Mutational analysis of a minibinder against a Rotaria sordida protein-disulfide reductase

The starting design was a 63-residue, three-helix minibinder modelled against a protein-disulfide reductase from Rotaria sordida, or possibly one domain of it. All structures and binding changes came from computer prediction, with none measured in the laboratory.

Target sequence: MVMKWSDLLGESLIEVNARRDSNIYRYAPISELDNKVVAIYFAAHWCVPSQNLTPELSTCYTEVQSELQDRFEIVFVSLDEDEKSFNEYFQTMPWKAIPFSDRDRQKNLYEKFKLEGIPTLVVLSADGVLLNPDGCDDIDNKGSDAIRSWSK

Starting binder sequence: MKRVYKRIRKMYRPPGPTKESFELILKDFEEAMAELKAAGDEEDYEIMKEFFEKNKEVYKKLR

Here is the predicted structure of the unmutated complex.
């Protein structure tokens, strides 16, 4: 692997804890992205188009999980400016995220991929090669088949 | 039909949400709505108007 996911996304990610206890997030080691295609999902609670896309993307993601969980992952990068908004929004998502506390990383990633607005899905191969600079069109047009296509 | 959504997404850029950023977003939507109405693109106009109204709700909550 030429590019390490940890250099791009950090050493640890979070996901909503399925267990109903006091910890709302599970910390996932970055190695859980090994050998996976990763879609980096830039979005924000304040952004109306993000609010509209997230449920559709969640449906598509959930539909392919039994088939693709070992080959595909989504990582949410929040453009929210406060932790309360981040927590409210991310708790609606079934995938992983960069922790809100890592503010520099979200800014660096937004600039690195030269994003022109949100929401955006940046799709990278397991080796970190850019497959699609904005997968939102693919989701709109193909739904779950977009994810299957990226993950070949 | 999906082109109007791509145009809408490009209006949402950091920093946000601020009163200033949403004033710019609302202005962008007003300009787009005027263009679509003048062009007779009624379906795209109604989609743009729906987002404009939702943006006004966000703006009302900002200080």
């Amino acid at each position: 692997m030429v590019m390490k996911w940890s250099d791009l996304l950090g050493e640890s990610l979070i996901e909503v804890n399925a267990r109903r206890d006091s910890n709302i997030y599970r910390y996932a080691p970055i190695s859980e992205l090994d050998n996976k295609v990763v879609a980096i999902y830039f979005a924000a609670h304040w952004c109306v188009p993000s609010q509209n896309l997230t449920p559709e993307l969640s449906t598509c993601y959930t539909e392919v999980q039994s088939e693709l969980q070992d080959r595909f992952e989504i990582v949410f990068v929040s453009l929210d400016e406060d932790e309360k908004s981040f927590n409210e929004y991310f708790q609606t998502m079934p995938w992983k995220a960069i922790p809100f506390s890592d503010r520099d990383r979200q800014k660096n990633l937004y600039e690195k991929f030269k994003l022109e607005g949100i929401p955006t899905l940046v799709v990278l191969s397991a080796d970190g090669v850019l497959l699609n600079p904005d997968g939102c069109d693919d989701i709109d047009n193909k739904g779950s088949d977009a994810i299957r296509s990226w993950s070949k | 039909m999906k082109r109007v959504y791509k145009r809408i997404r490009k209006m949402y850029r950091p920093p946000g949400p601020t009163k200033e950023s949403f004033e710019l977003i609302l202005k962008d939507f007003e300009e787009a709505m005027a263009e679509l109405k003048a062009a007779g693109d009624e379906e795209d106009y109604e989609i743009m108007k729906e987002f404009f109204e939702k943006n006004k709700e966000v703006y009302k909550k900002l200080r």

The binder's first helix formed salt bridges with target Glu116, Asp137 and Asp140. The following loop lay across target Trp46, Cys47 and Pro49 and reached Leu79 and Tyr110. The second helix touched target Trp46, and the third covered Val48, Pro49 and Asn52. Each step was compared with the reference, the best design up to that point.

Step 1. Arg9Ile in the first helix was combined with Gly16Glu in the loop. Arg9 had rested on target Pro119 and paired with Asp140, while the Gly16 backbone had hydrogen-bonded to target Trp46. Binding was predicted to diminish sharply, and the reference was kept. The binder could not be placed reliably. Removing a positive charge and adding a negative one may both have suited this acidic surface poorly.

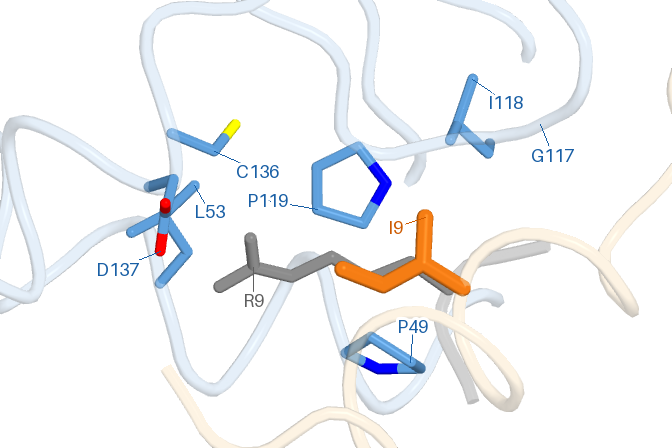
Arg9Ile near target Pro119, Cys136 and Asp137, with the old side chain gray, the new one orange and target residues blue. Each close-up shows one of several predicted models, with close polar atoms joined by dashes; the text counts only contacts that most of the models share.

Step 2. Pro14Ser and Gly16Arg altered the loop, where Pro14 had contacted target Leu79 and Tyr110 and Gly16 had bonded to Trp46. The pair was expected to enhance affinity and became the reference. Ser14 only grazed target Trp46, but Arg16 formed a salt bridge with Glu81. Binder Arg9 also gained one with target Asp137, although Tyr12 lost its contact with Trp46. Better charge pairing probably outweighed the lost packing.

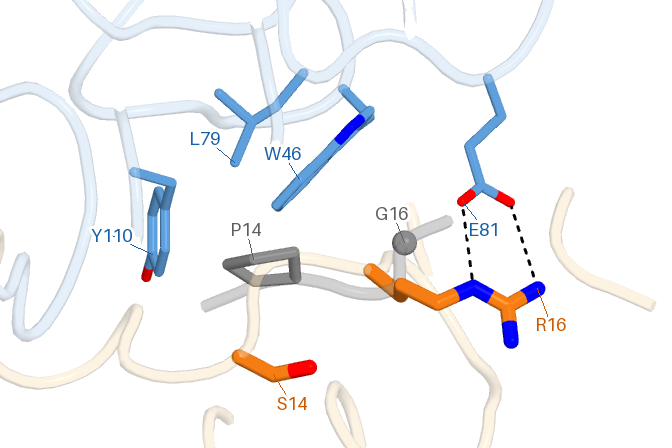
Gly16Arg and Pro14Ser with target Trp46, Leu79, Glu81 and Tyr110.

Step 3. Met1Pro changed the N-terminus and Asp28Gly the second helix, where neither old residue had consistently touched the target. These mutations were predicted to boost binding and were carried forward. The new residues made no lasting contact either. Binder Arg13 gained a salt bridge and Ser14 a backbone hydrogen bond, both with target Glu116, while the Tyr12 backbone bond to target Ile118 and the Arg16 bridge disappeared. The contacts offered no clear explanation.

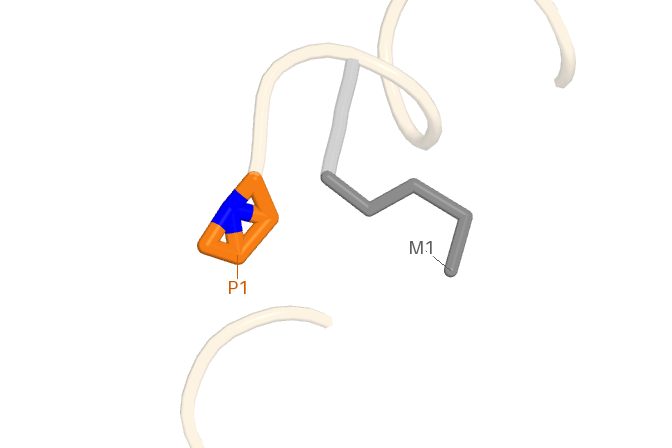
Met1Pro, with no target residue close enough to be drawn.

Step 4. Pro15Leu replaced a loop residue lying against target Trp46 and Ile118, and Asn55Ser a third-helix residue touching target Val48. The combination was predicted to be advantageous and became the reference. Leu15 settled against target Leu79, Tyr110 and Gly117, whereas Ser55 scarcely reached Val48. Binder Tyr12 gained packing on target Trp46 and Val48 and recovered its Ile118 bond, though Ser14 lost its Glu116 bond. Leucine plausibly filled the hydrophobic patch vacated by Pro14, but its effect was not isolated.

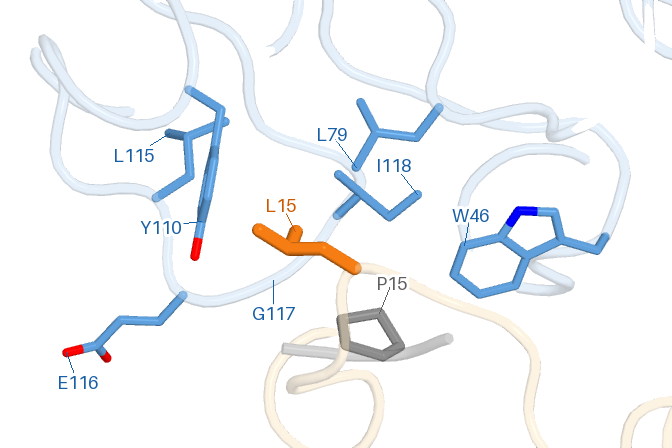
Pro15Leu among target Trp46, Leu79, Tyr110 and Gly117.

Step 5. Met11Ile in the first helix, Ser14Tyr in the loop and Ser21Asn in the second helix were introduced together. Only Ser14 had been in regular reach of the target, brushing Trp46 and Glu116 to Ile118. Affinity was expected to rise, and all three joined the reference. Ile11 and Asn21 made no persistent contacts. Tyr14 formed a backbone hydrogen bond with target Glu116, while Tyr12 lost its bond to Ile118. Since serine had once made the same bond, any benefit from tyrosine may have come through loop shape.

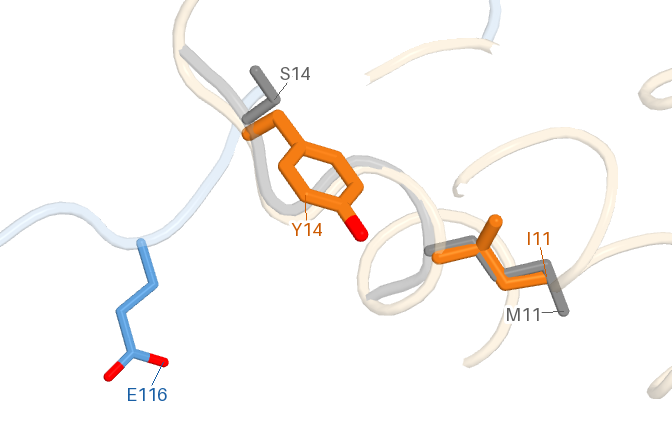
Ser14Tyr and Met11Ile, shown with target Glu116.

Step 6. Tyr12Met and Phe51Met exchanged two aromatic residues. Tyr12 in the loop had covered target Trp46 through Pro49, and Phe51 in the third helix had contacted target Val48 and Asn52. The result was predicted to be severely damaging and was discarded. No dependable binding pose emerged. A flexible methionine may have failed to replace a broad ring, although this step could not show at which position.

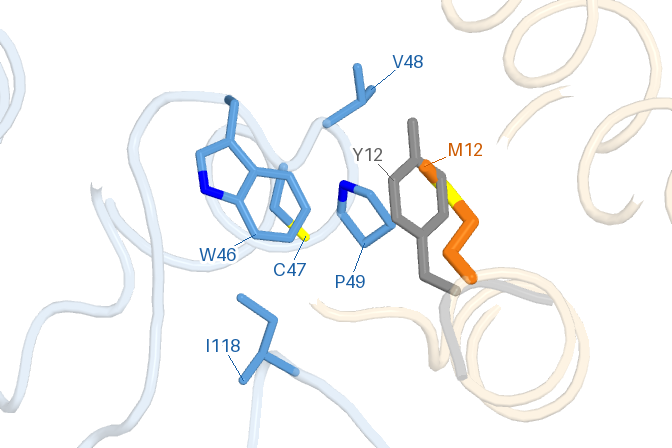
Tyr12Met beside target Trp46, Cys47, Val48 and Pro49.

Step 7. Pro1Gly at the N-terminus accompanied Leu15Lys and Pro17Leu in the loop. Pro1 had grazed target Asn141, Leu15 had contacted Leu79, Tyr110 and Leu115 to Gly117, and Pro17 had touched Trp46 and Glu81. A large loss of affinity was expected, so the reference stood. Gly1 made no stable contact, and Lys15 retained only target Tyr110. Leu17 kept proline's partners and added a backbone bond to Glu81. Tyr12 regained its Ile118 bond, but the Tyr14 bond and the Arg16 bridge, which had returned in the reference, were lost. Charge on the hydrophobic patch was a likely cause, perhaps compounded by a looser loop.

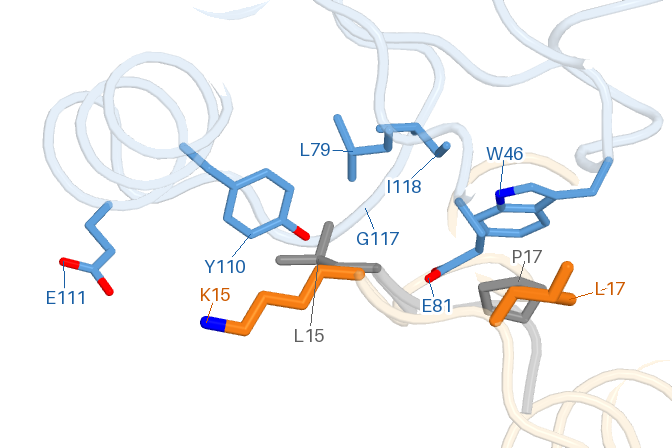
Leu15Lys and Pro17Leu with target Trp46, Leu79, Glu81 and Tyr110.

Step 8. Arg9Lys in the first helix was paired with Phe51Tyr in the third. Arg9 had bridged target Asp137 and Asp140 while lying on Pro119 and Cys136; Phe51 had touched target Val48 and Asn52. The pair was predicted to diminish binding and was dropped. Lys9 paired with target Asp134 instead, and binder Lys6 lost its hold on Asp137. Tyr51 added contact with target Pro49 and a hydrogen bond to Asn52, and the binder's N-terminal residues gained contacts. These apparently did not compensate, perhaps because lysine could not span two aspartates as arginine's broad guanidinium group had.

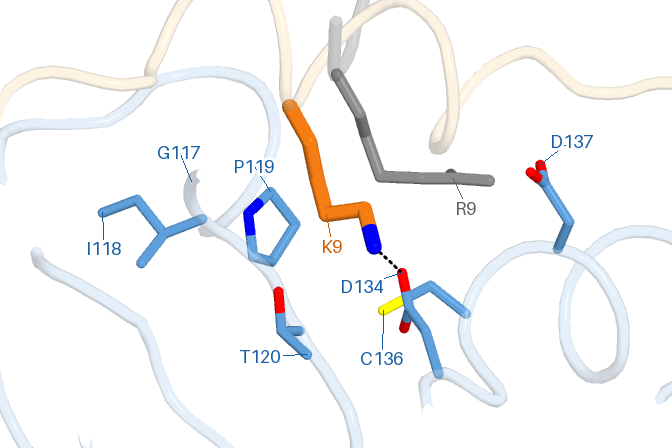
Arg9Lys near target Pro119, Asp134, Cys136 and Asp137.

Step 9. Lys2Asn near the N-terminus was combined with Ile8Val and Arg9Met in the first helix. Lys2 had touched target Asp140, Ile8 had touched Pro49, and Arg9 had held both aspartates. This set was expected to reduce affinity and was not retained. Asn2 hydrogen-bonded to target Asn141 and Val8 stayed on Pro49, but Met9 kept only Pro119. Binder Tyr14 also lost its backbone bond. The missing salt bridges were the likeliest cause, consistent with steps 1 and 8.

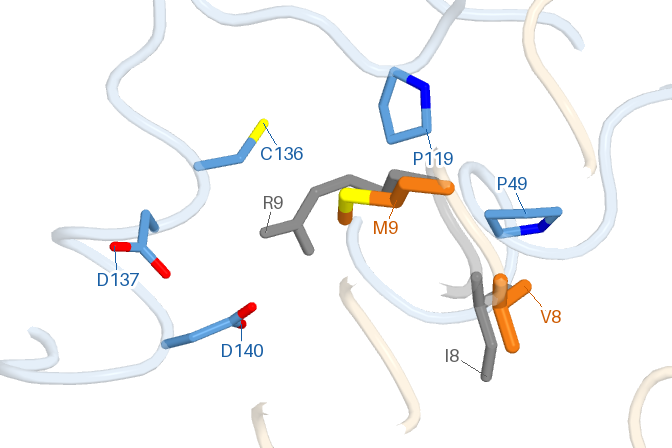
Arg9Met and Ile8Val with target Pro49, Pro119, Asp137 and Asp140.

Step 10. Lys6Arg and Lys54Arg lay in the first and third helices. Lys6 had formed a salt bridge with target Asp137, and Lys54 had leaned on target Val48. Predicted binding was essentially unchanged, and the reference stayed. Both arginines reproduced the old contacts, suggesting that either long, basic side chain served.

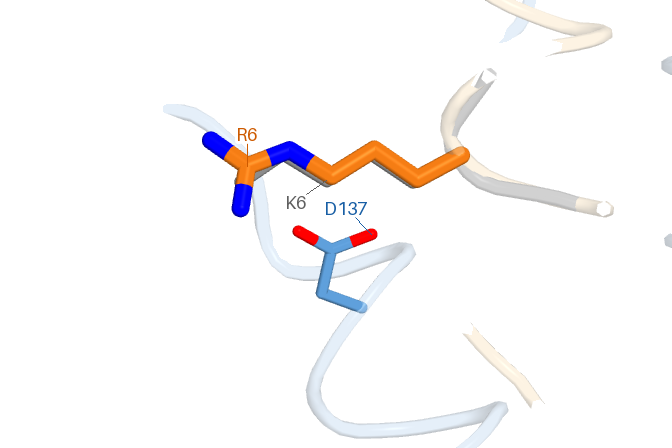
Lys6Arg beside target Asp137.

Step 11. Tyr14Glu and Leu15Arg changed adjacent loop residues. Tyr14 had bonded to the target Glu116 backbone, and Leu15 had occupied the patch around target Leu79 and Tyr110. The mutations were predicted to be damaging and were set aside. Glu14 lost the bond and barely reached target Trp46, while Arg15 touched only Tyr110, as lysine had. The patch seemed to prefer a nonpolar residue, though repulsion between Glu14 and target Glu116 may also have contributed.

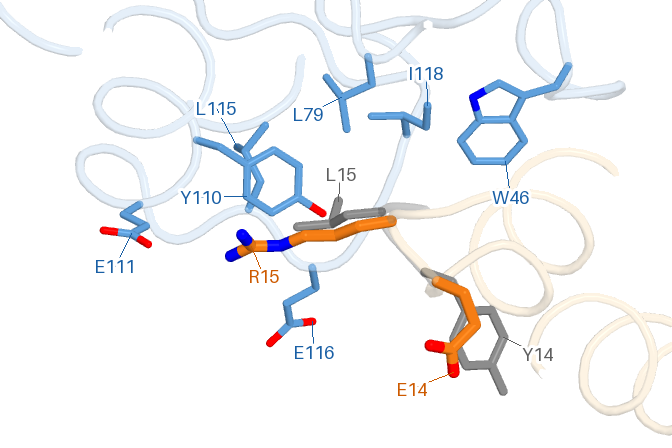
Leu15Arg and Tyr14Glu near target Trp46, Leu79, Tyr110 and Glu116.

Step 12. Arg13Lys and Arg16Gly replaced both loop arginines. Arg13 by then only skimmed target Glu116 and Gly117, whereas Arg16 paired with Glu81. Affinity was expected to fall, leaving the reference in place. Lys13 remained as marginal as its predecessor, Gly16 merely brushed target Trp46, and the Tyr14 bond vanished. Loss of the Glu81 bridge was the simplest explanation, possibly with added loop flexibility.

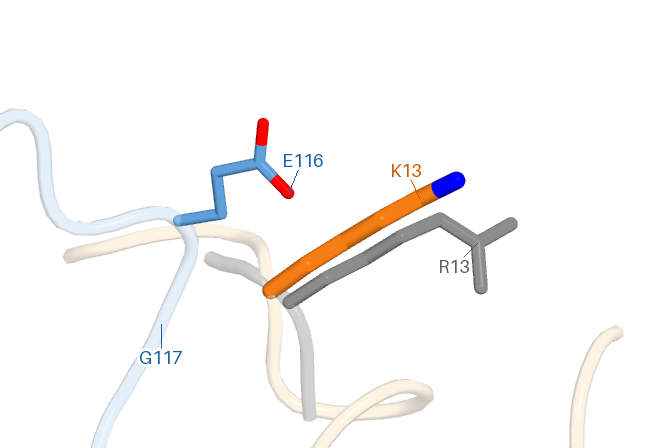
Arg13Lys beside target Glu116 and Gly117.

Step 13. Arg16Gly was next combined with Phe51His, altering the loop's partner for target Glu81 and the third helix's contact with target Val48 and Asn52. This variant was predicted to diminish binding and was not adopted. Gly16 again made no salt bridge, and His51 retained only Val48. The repeated decline implicated Arg16Gly, although the smaller, more polar histidine could have added to it.

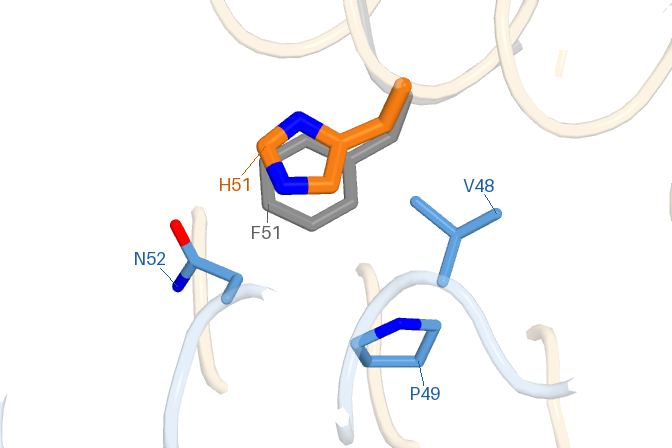
Phe51His with target Val48, Pro49 and Asn52.

Step 14. Tyr12Glu and Tyr14Gln replaced the loop tyrosines, which had covered target Trp46 through Pro49 and bonded to Glu116, respectively. Binding was predicted to drop steeply, and the reference was retained. Glu12 touched only target Pro49, and Gln14 traded the backbone bond for contact with Trp46. Putting a carboxylate on a largely nonpolar surface in place of an aromatic ring probably accounted for much of the loss.

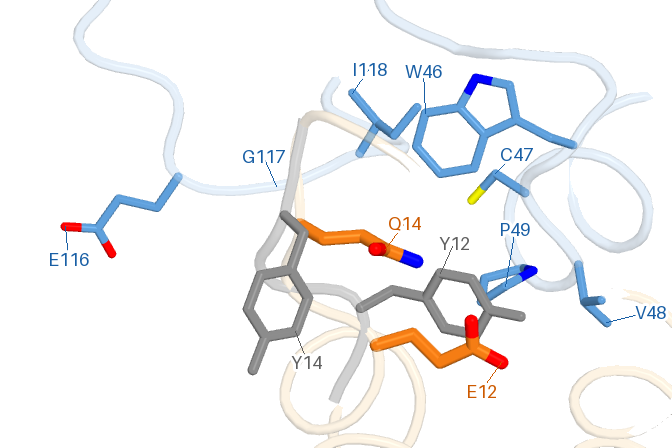
Tyr12Glu and Tyr14Gln with target Trp46 through Pro49 and Glu116.

Step 15. Lys6His in the first helix accompanied Phe51Met in the third. Lys6 had paired with target Asp137, and Phe51 had rested on target Val48 and Asn52. Both together were predicted to be tolerated, with no gain to displace the reference. His6 hydrogen-bonded to Asp137, and Met51 preserved both contacts. Position 51 therefore appeared not to need a ring, pointing to Tyr12Met as the main liability in step 6.

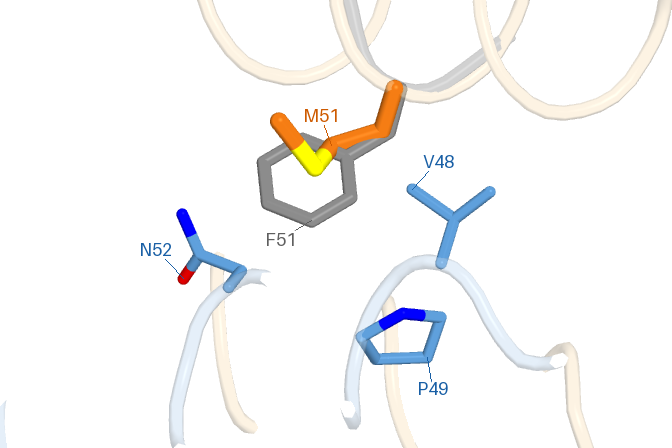
Phe51Met against target Val48, Pro49 and Asn52.

Step 16. Tyr5Glu and Lys6Ser changed the first helix, where Tyr5 had only grazed target Asn52 and Asp140 and Lys6 had bridged to Asp137. Little change in affinity was expected, and the reference remained. Glu5 stayed peripheral, and Ser6 hydrogen-bonded to Asp137. A neutral donor seemed sufficient there, perhaps because Arg9 already paired with that aspartate.

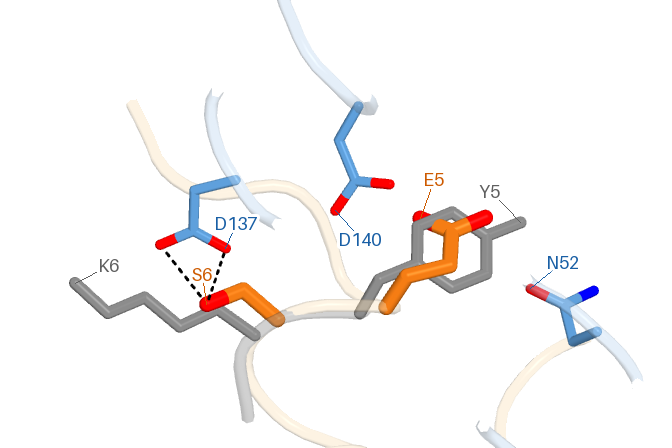
Lys6Ser and Tyr5Glu near target Asn52, Asp137 and Asp140.

The best design overall came from step 5 and carried Met1Pro, Met11Ile, Pro14Tyr, Pro15Leu, Gly16Arg, Ser21Asn, Asp28Gly and Asn55Ser. Its interface was modelled with confidence, and its predicted binding was far better than that of the starting design.

Final binder sequence: PKRVYKRIRKIYRYLRPTKENFELILKGFEEAMAELKAAGDEEDYEIMKEFFEKSKEVYKKLR

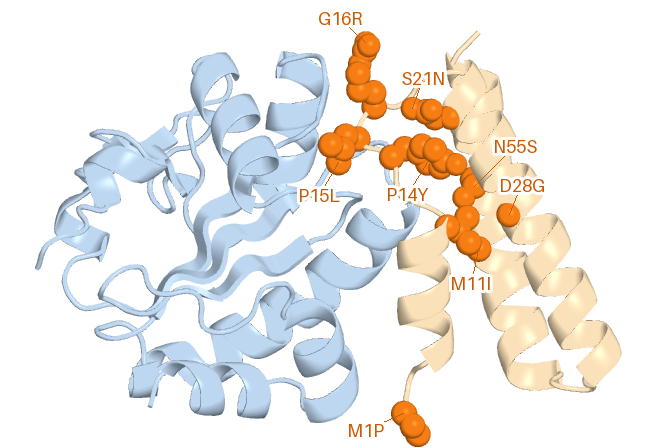
The final complex, with the target pale blue, the binder pale orange and side chains differing from the start as orange spheres.

The predictions favored nonpolar contacts flanked by well-placed arginines, though mutations were always made in groups and individual roles remained inferences. Binder position 12 called for tyrosine over target Trp46 through Pro49, and position 15 for a hydrophobic residue such as leucine against target Leu79 and Tyr110. Arginine was preferred at position 9, spanning target Asp137 and Asp140, and at position 16, facing Glu81. Binder Tyr14 supplied a backbone bond to target Glu116, while Pro17 and Phe22 lay on Trp46.

Position 51 accepted phenylalanine or methionine against target Val48, and position 6 accepted lysine, arginine, histidine or serine beside target Asp137. The predictions argued against replacing Arg9 or Tyr12, placing charge at position 15, removing Arg16, or introducing glutamate into the binding loop.